Scientist: The target is a pyridoxamine 5'-phosphate oxidase N-terminal domain-containing protein from Bacillota.

Target sequence: MSKVYEFLKECGYFYVLTFNEDFPAGRPFGAVMEYNNKLYISTNNENQAHKQLRKNSNIQILSKKDGTREWLRVTGNAVECDDLKLKQMMLDECPVLLNHFSSVHDERYLLFEVNVLKVDFHK

Starting minibinder: SAANMTEEEIRELVEKAVAAAEKGDEAEFKKYARRAMMSIYYKEVKELLKKKASENPSKRVKRYVADFLEFFDEIMKNI

Co-folded model of the target and the binder:
Amino acid sequence: MSKVYEFLKECGYFYVLTFNEDFPAGRPFGAVMEYNNKLYISTNNENQAHKQLRKNSNIQILSKKDGTREWLRVTGNAVECDDLKLKQMMLDECPVLLNHFSSVHDERYLLFEVNVLKVDFHK
Amino acid sequence: SAANMTEEEIRELVEKAVAAAEKGDEAEFKKYARRAMMSIYYKEVKELLKKKASENPSKRVKRYVADFLEFFDEIMKNI
Repeated sequence: MSKVYEFLKECGYFYVLTFNEDFPAGRPFGAVMEYNNKLYISTNNENQAHKQLRKNSNIQILSKKDGTREWLRVTGNAVECDDLKLKQMMLDECPVLLNHFSSVHDERYLLFEVNVLKVDFHK
Repeated sequence: SAANMTEEEIRELVEKAVAAAEKGDEAEFKKYARRAMMSIYYKEVKELLKKKASENPSKRVKRYVADFLEFFDEIMKNI
């Protein structure tokens, strides 16, 4: 797990892929936390990503290291996490999120726990 | 981590980012710029990068900053 997290942090951004009905949907994310061998990502309740994950929790994360041929694919499930301690940890780890969300009590602030099923590193 | 950095440390990251861009090292530029942008000082860093780009005669530096900020804005829409 820490190897996946370090790769994502080094790349600086990653694409989150979700099911949008019968088609994939993808968009860039930048905030990620590792805790107890799991990844955490955030989004707001105004975006489509959380609605898509609520219908189908299957997720892929794609990331490429700039200036190299190295890239990563993570396959797993993303499930909403209501734990206020973890939500606060995410704000502490990624303080840029405070430009969107006032606190863990901001109803727009959503945290997703990514359960990793498969990791593919490519060089 | 950017979470614990002072405003002065953030400004130093911006200086390192611009220096990397002047050398044509886009990967290194993005590394420093992202680290600064992921802080509580996000809005201040954004404006500082714009200022540094406007003041720099290098078209490469201007292009690196413009492209980076445009993409980072897209990231912010999704998180």

Colleague: The structures and binding effects here are computed, so experiments might show something different.

Scientist: What does the first step, A27V/M76E, do to the binder?

Colleague: Predicted binding is weaker. In helix 2, V27 still touches target D66. In helix 4, E76 hydrogen-bonds to target H100 but loses methionine's nonpolar contact with target V96. Neither replacement can be blamed alone, and the starting design remains the parent.

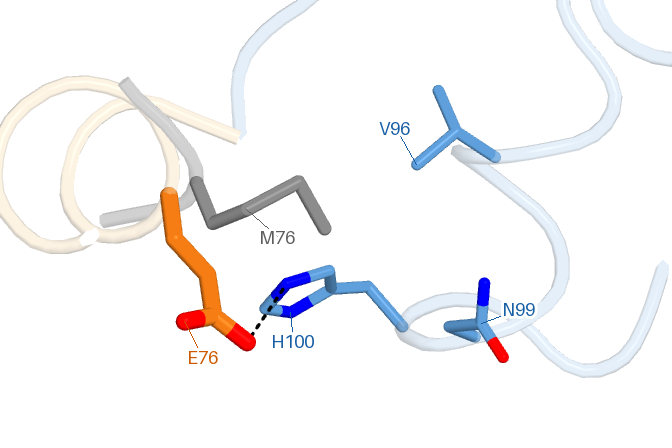
M76E, with the old side chain in gray, the new one in orange, and target V96, N99 and H100 in blue. In every panel, a dashed line is a polar contact in that particular model; the text counts only contacts that most of the models share.

Scientist: What about A3S/K30M?

Colleague: It is computed to be unfavorable. Loop residue A3 rests against target P95, whereas the more polar serine only grazes it and D92, perhaps suiting the proline ring less. Position 30 hardly reaches target D66 either way.

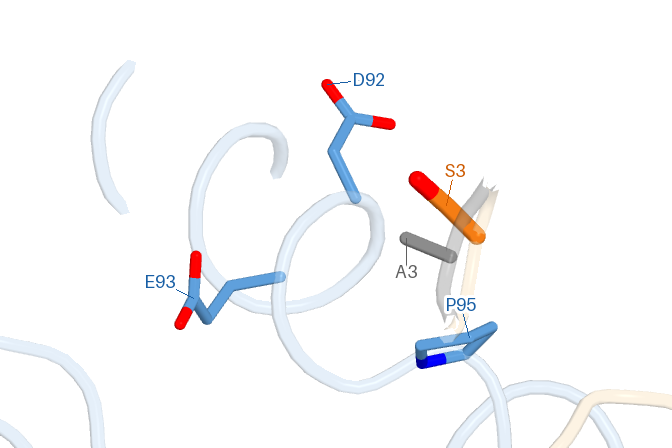
A3S beside target D92, E93 and P95.

Scientist: And F71M/E74M, in helix 4?

Colleague: That design is predicted to bind more weakly. Both positions still meet target P28, and M71 keeps target Y13, though a flexible chain may fit those rings less well than phenylalanine. Binder M76 also loses its backbone hydrogen bond to target H100.

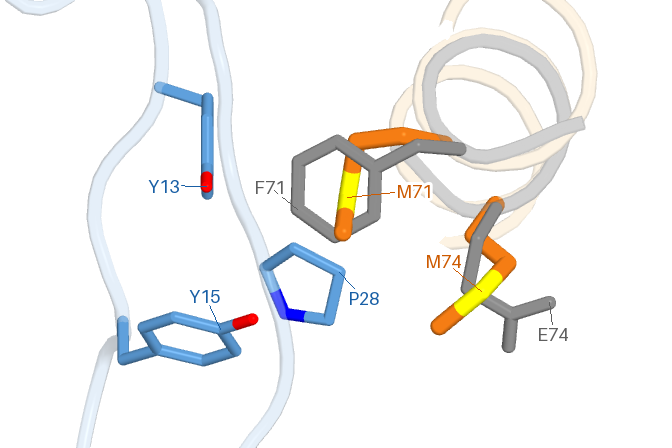
F71M/E74M with target Y13, Y15 and P28.

Scientist: How does M76K/I79R fare, at the C-terminal end?

Colleague: It is predicted to be severely damaging, and the binder cannot be placed reliably. The old side chains cover target F29, V96, L97 and H100, a largely nonpolar patch that probably accommodates positive charges poorly.

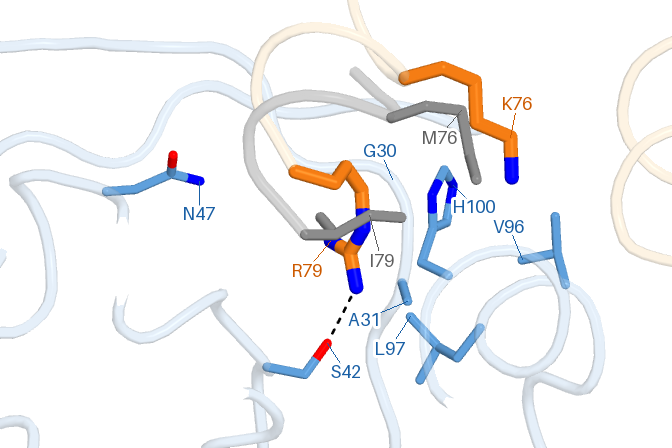
M76K/I79R near target V96, L97 and H100.

Scientist: What happens with I75T/N78H?

Colleague: Predicted binding is weaker. The smaller T75 no longer reaches target Y13. H78 stays against target R27 and F29, but asparagine's hydrogen bond to the target's P28 backbone disappears, as does the backbone link to target T43.

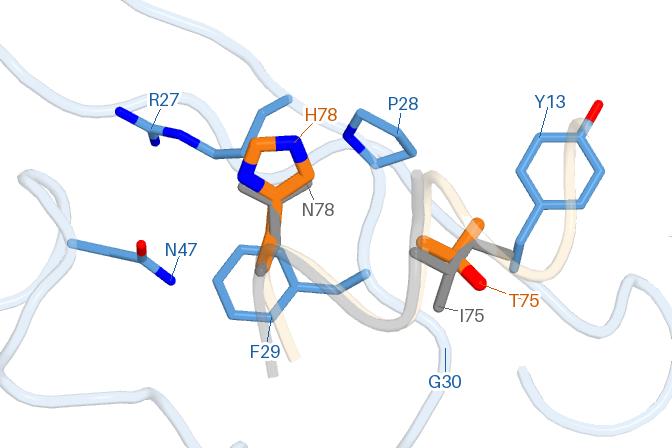
I75T/N78H with target Y13, R27, P28 and F29.

Scientist: And M76E/I79F?

Colleague: This pair is predicted to bind more tightly and becomes the parent. Where I79 touches target F29 and L97, the larger F79 spans G30, V96, L97 and H100, with a backbone hydrogen bond to target N44. E76 keeps only target H100. New hydrogen bonds join binder I40, K77 and N78 to target N99, N44 and N47, respectively. Since M76E also appears in an unfavorable pair, the aromatic ring is the likelier cause, though it is not isolated.

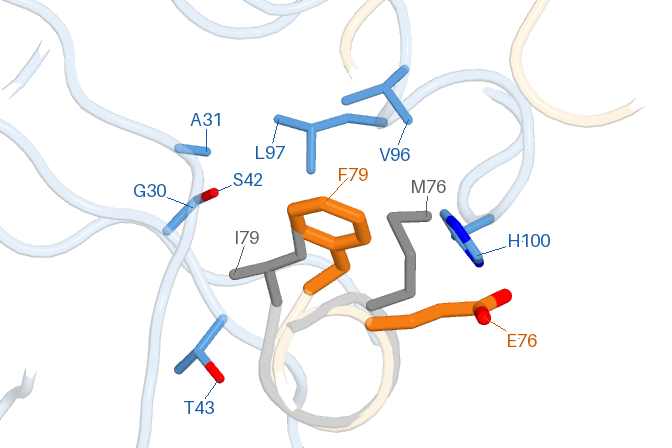
M76E/I79F among target G30, V96, L97 and H100.

Scientist: What does K30I/Y42A/E74Q do?

Colleague: It is predicted to be neutral, so the parent stays. Removing the tyrosine ring from helix 3 leaves little contact with target V96 and N99, suggesting that this packing is dispensable. Positions 30 and 74 only skim the target before and after.

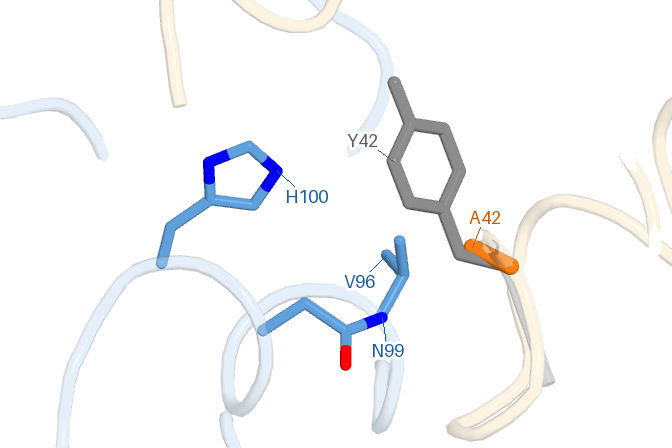
Y42A beside target V96, N99 and H100.

Scientist: How about I40Q/F71W/I75R?

Colleague: That is computed to be highly unfavorable, with no dependable bound arrangement. In the parent, loop residue I40 meets target P95 and L98, while F71 and I75 share target Y13 and P28. Added polarity, bulk or charge could each disrupt this hydrophobic packing.

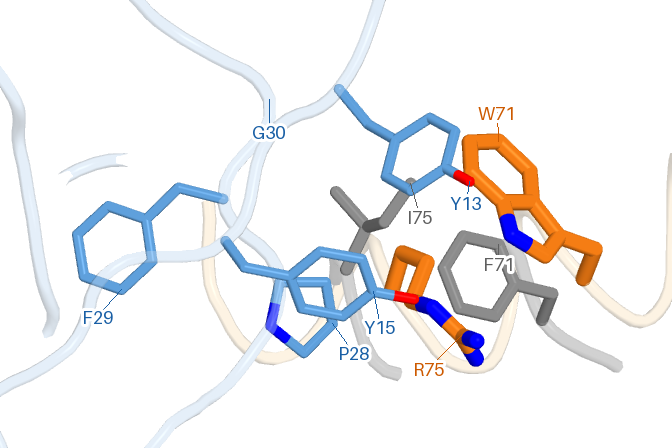
F71W/I75R near target Y13, P28 and F29.

Scientist: And M37V/M38F/I75K?

Colleague: Predicted binding is far weaker, and the binder's placement is uncertain. In the parent's helix 2, M37 brushes target V96, while M38 lies against it with a hydrogen bond between their backbones. A rigid ring might not fit there, and K75 brings charge to the position facing target Y13 and P28.

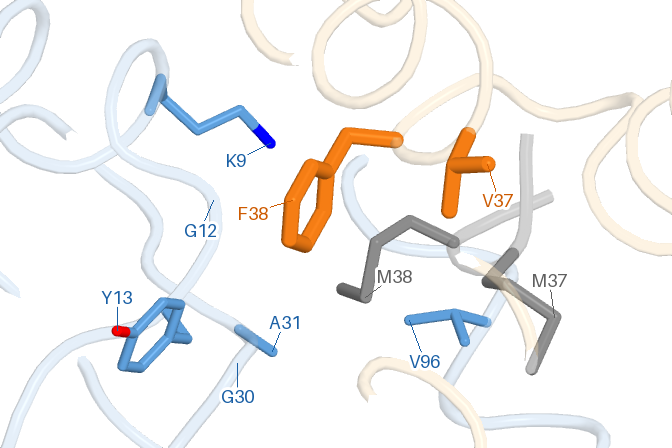
M37V/M38F with target G30, A31 and V96.

Scientist: What comes of R34K/N78Y?

Colleague: It is predicted to be strongly deleterious. K34 loses target G12 but preserves the salt bridge to target D66 and the hydrogen bond to the target's C11 backbone. Bulky Y78 forfeits the hydrogen bonds to target P28, T43 and N47, making it the more plausible culprit.

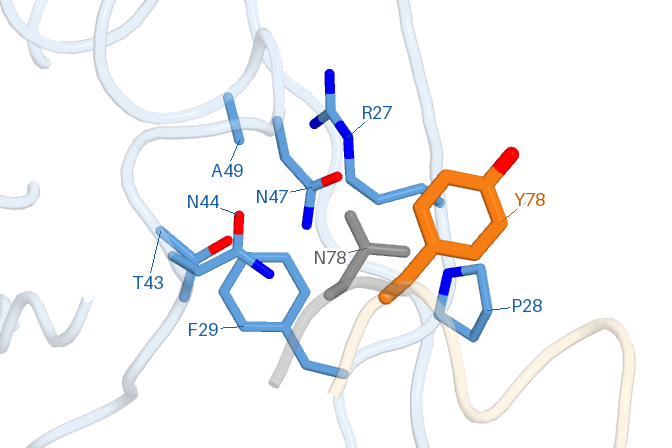
N78Y beside target R27, P28, T43 and N47.

Scientist: What about R11L/A27V/E47A?

Colleague: This step is predicted to be advantageous and gives the new parent. Positions 11 and 47, in helices 1 and 3, make no lasting target contact, and V27 touches target D66 as alanine does. The contacts do not explain the gain.

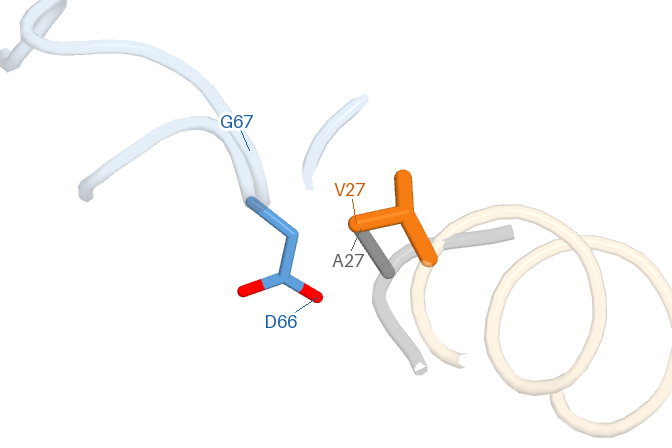
A27V next to target D66 and G67.

Scientist: And S39Y/K43M?

Colleague: The design is predicted to bind much more weakly. Loop residue S39 and helix 3 residue K43 both graze target N99, while their replacements make no consistent contact. Binder M38 loses its backbone bond with target V96, so the neighboring backbone may shift.

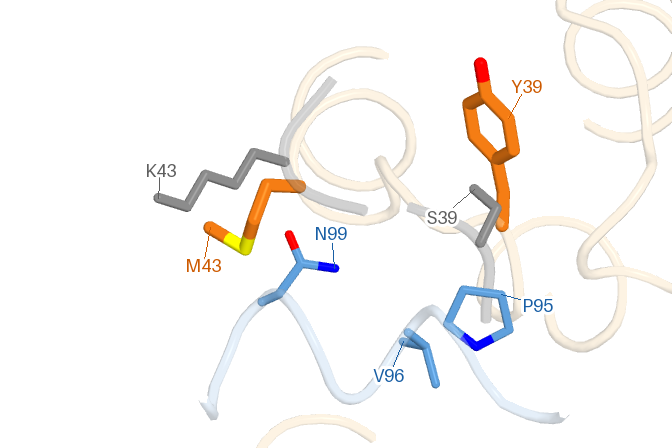
S39Y/K43M near target P95, V96 and N99.

Scientist: How does V18I/S39T/F79I compare?

Colleague: It is computed to be very unfavorable. Position 18 stays off the interface and 39 stays marginal. I79 keeps its backbone bonding to target N44 and reaches F101, but lets go of target G30 and V96. A branched chain probably fills this site less fully than a ring, though the other replacements may contribute.

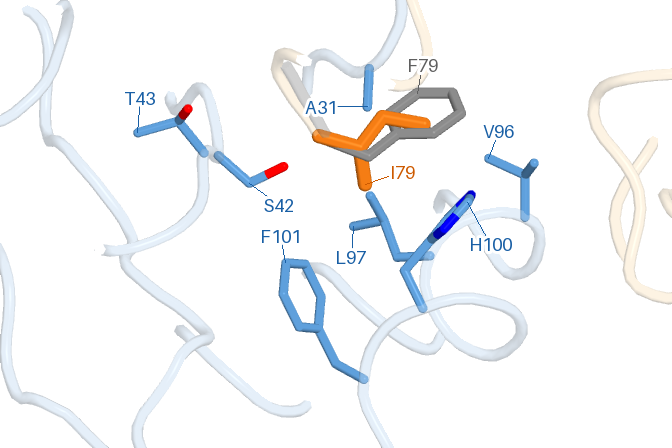
F79I among target V96, L97, H100 and F101.

Scientist: What does A3M/N78E give?

Colleague: Weaker predicted binding. M3 keeps target P95 and adds D92. E78 remains against target R27 and F29 but loses the hydrogen bonds to P28, T43 and N47. Unlike asparagine's amide, a carboxylate cannot donate to a backbone carbonyl, which may explain the cost.

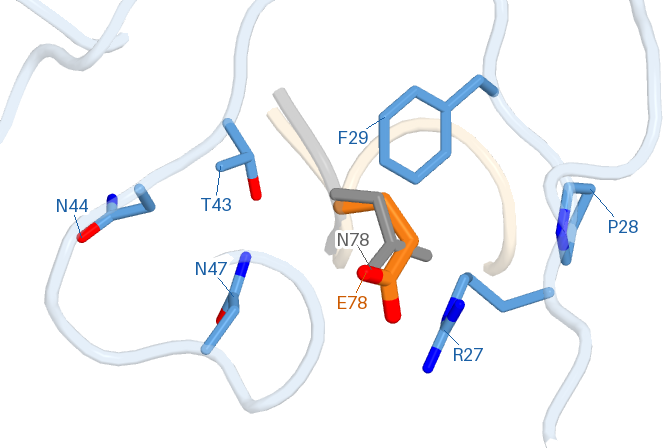
N78E with target R27, P28, F29 and N47.

Scientist: And N78Q/F79H?

Colleague: That pair is predicted to be highly damaging. Q78 has backbone bonds to target T43 and N47 but misses the target's P28 backbone, perhaps because its amide extends too far. The more polar H79 gains target A31 while losing V96 and the bonding to N44.

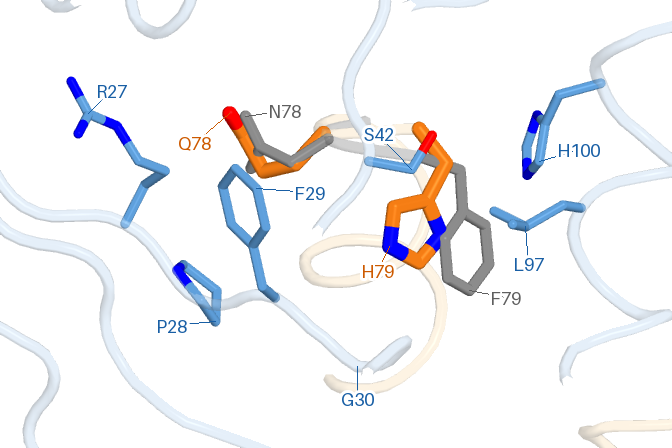
N78Q/F79H beside target P28, F29, L97 and H100.

Scientist: What about I40K/E76A/F79M?

Colleague: It is predicted to be deleterious. K40 trades target L98 for P95 and loses the backbone bond to target N99. A76 meets target H100 through a backbone bond instead of packing. M79 retains target G30, V96 and L97 but loses H100 and N44, suggesting that hydrophobicity alone may not substitute for the ring.

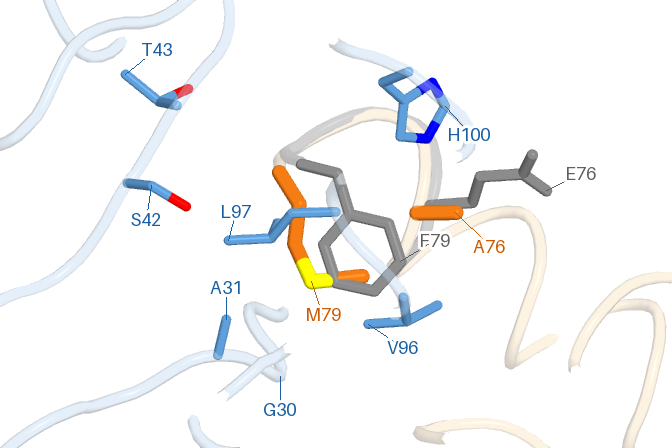
E76A/F79M with target G30, V96, L97 and H100.

Scientist: Which design is best overall?

Colleague: The one carrying R11L/A27V/E47A/M76E/I79F. It is predicted to bind far more tightly than the start, with a confidently modelled interface.

Final sequence: SAANMTEEEILELVEKAVAAAEKGDEVEFKKYARRAMMSIYYKEVKALLKKKASENPSKRVKRYVADFLEFFDEIEKNF

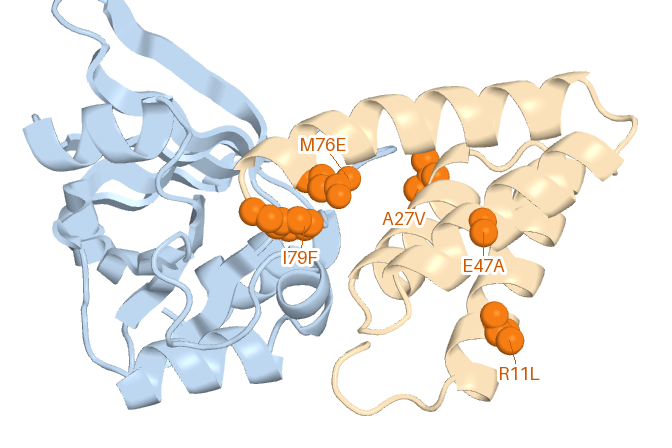
The final complex, with the target in pale blue, the binder in pale orange, and side chains that differ from the start as orange spheres.

Scientist: So what does this target want from a binder?

Colleague: The predictions favor a C-terminal end that combines packing with hydrogen bonds: phenylalanine at 79 against target G30, V96, L97 and H100, and asparagine at 78 bonding to target P28, T43 and N47. They also favor hydrophobic F71 and I75 over target Y13 and P28, a positive charge at 34 near target D66, and an undisturbed stretch from M38 to I40 along target V96, L98 and N99. The binder's Y42 ring appears optional.

Because the replacements come in groups, individual preferences remain inferences. Still, the predictions argue against polar or charged residues at binder positions 40, 75 and 79, an aliphatic chain in place of F79, larger side chains at 78, and aromatic bulk at 38 or 39.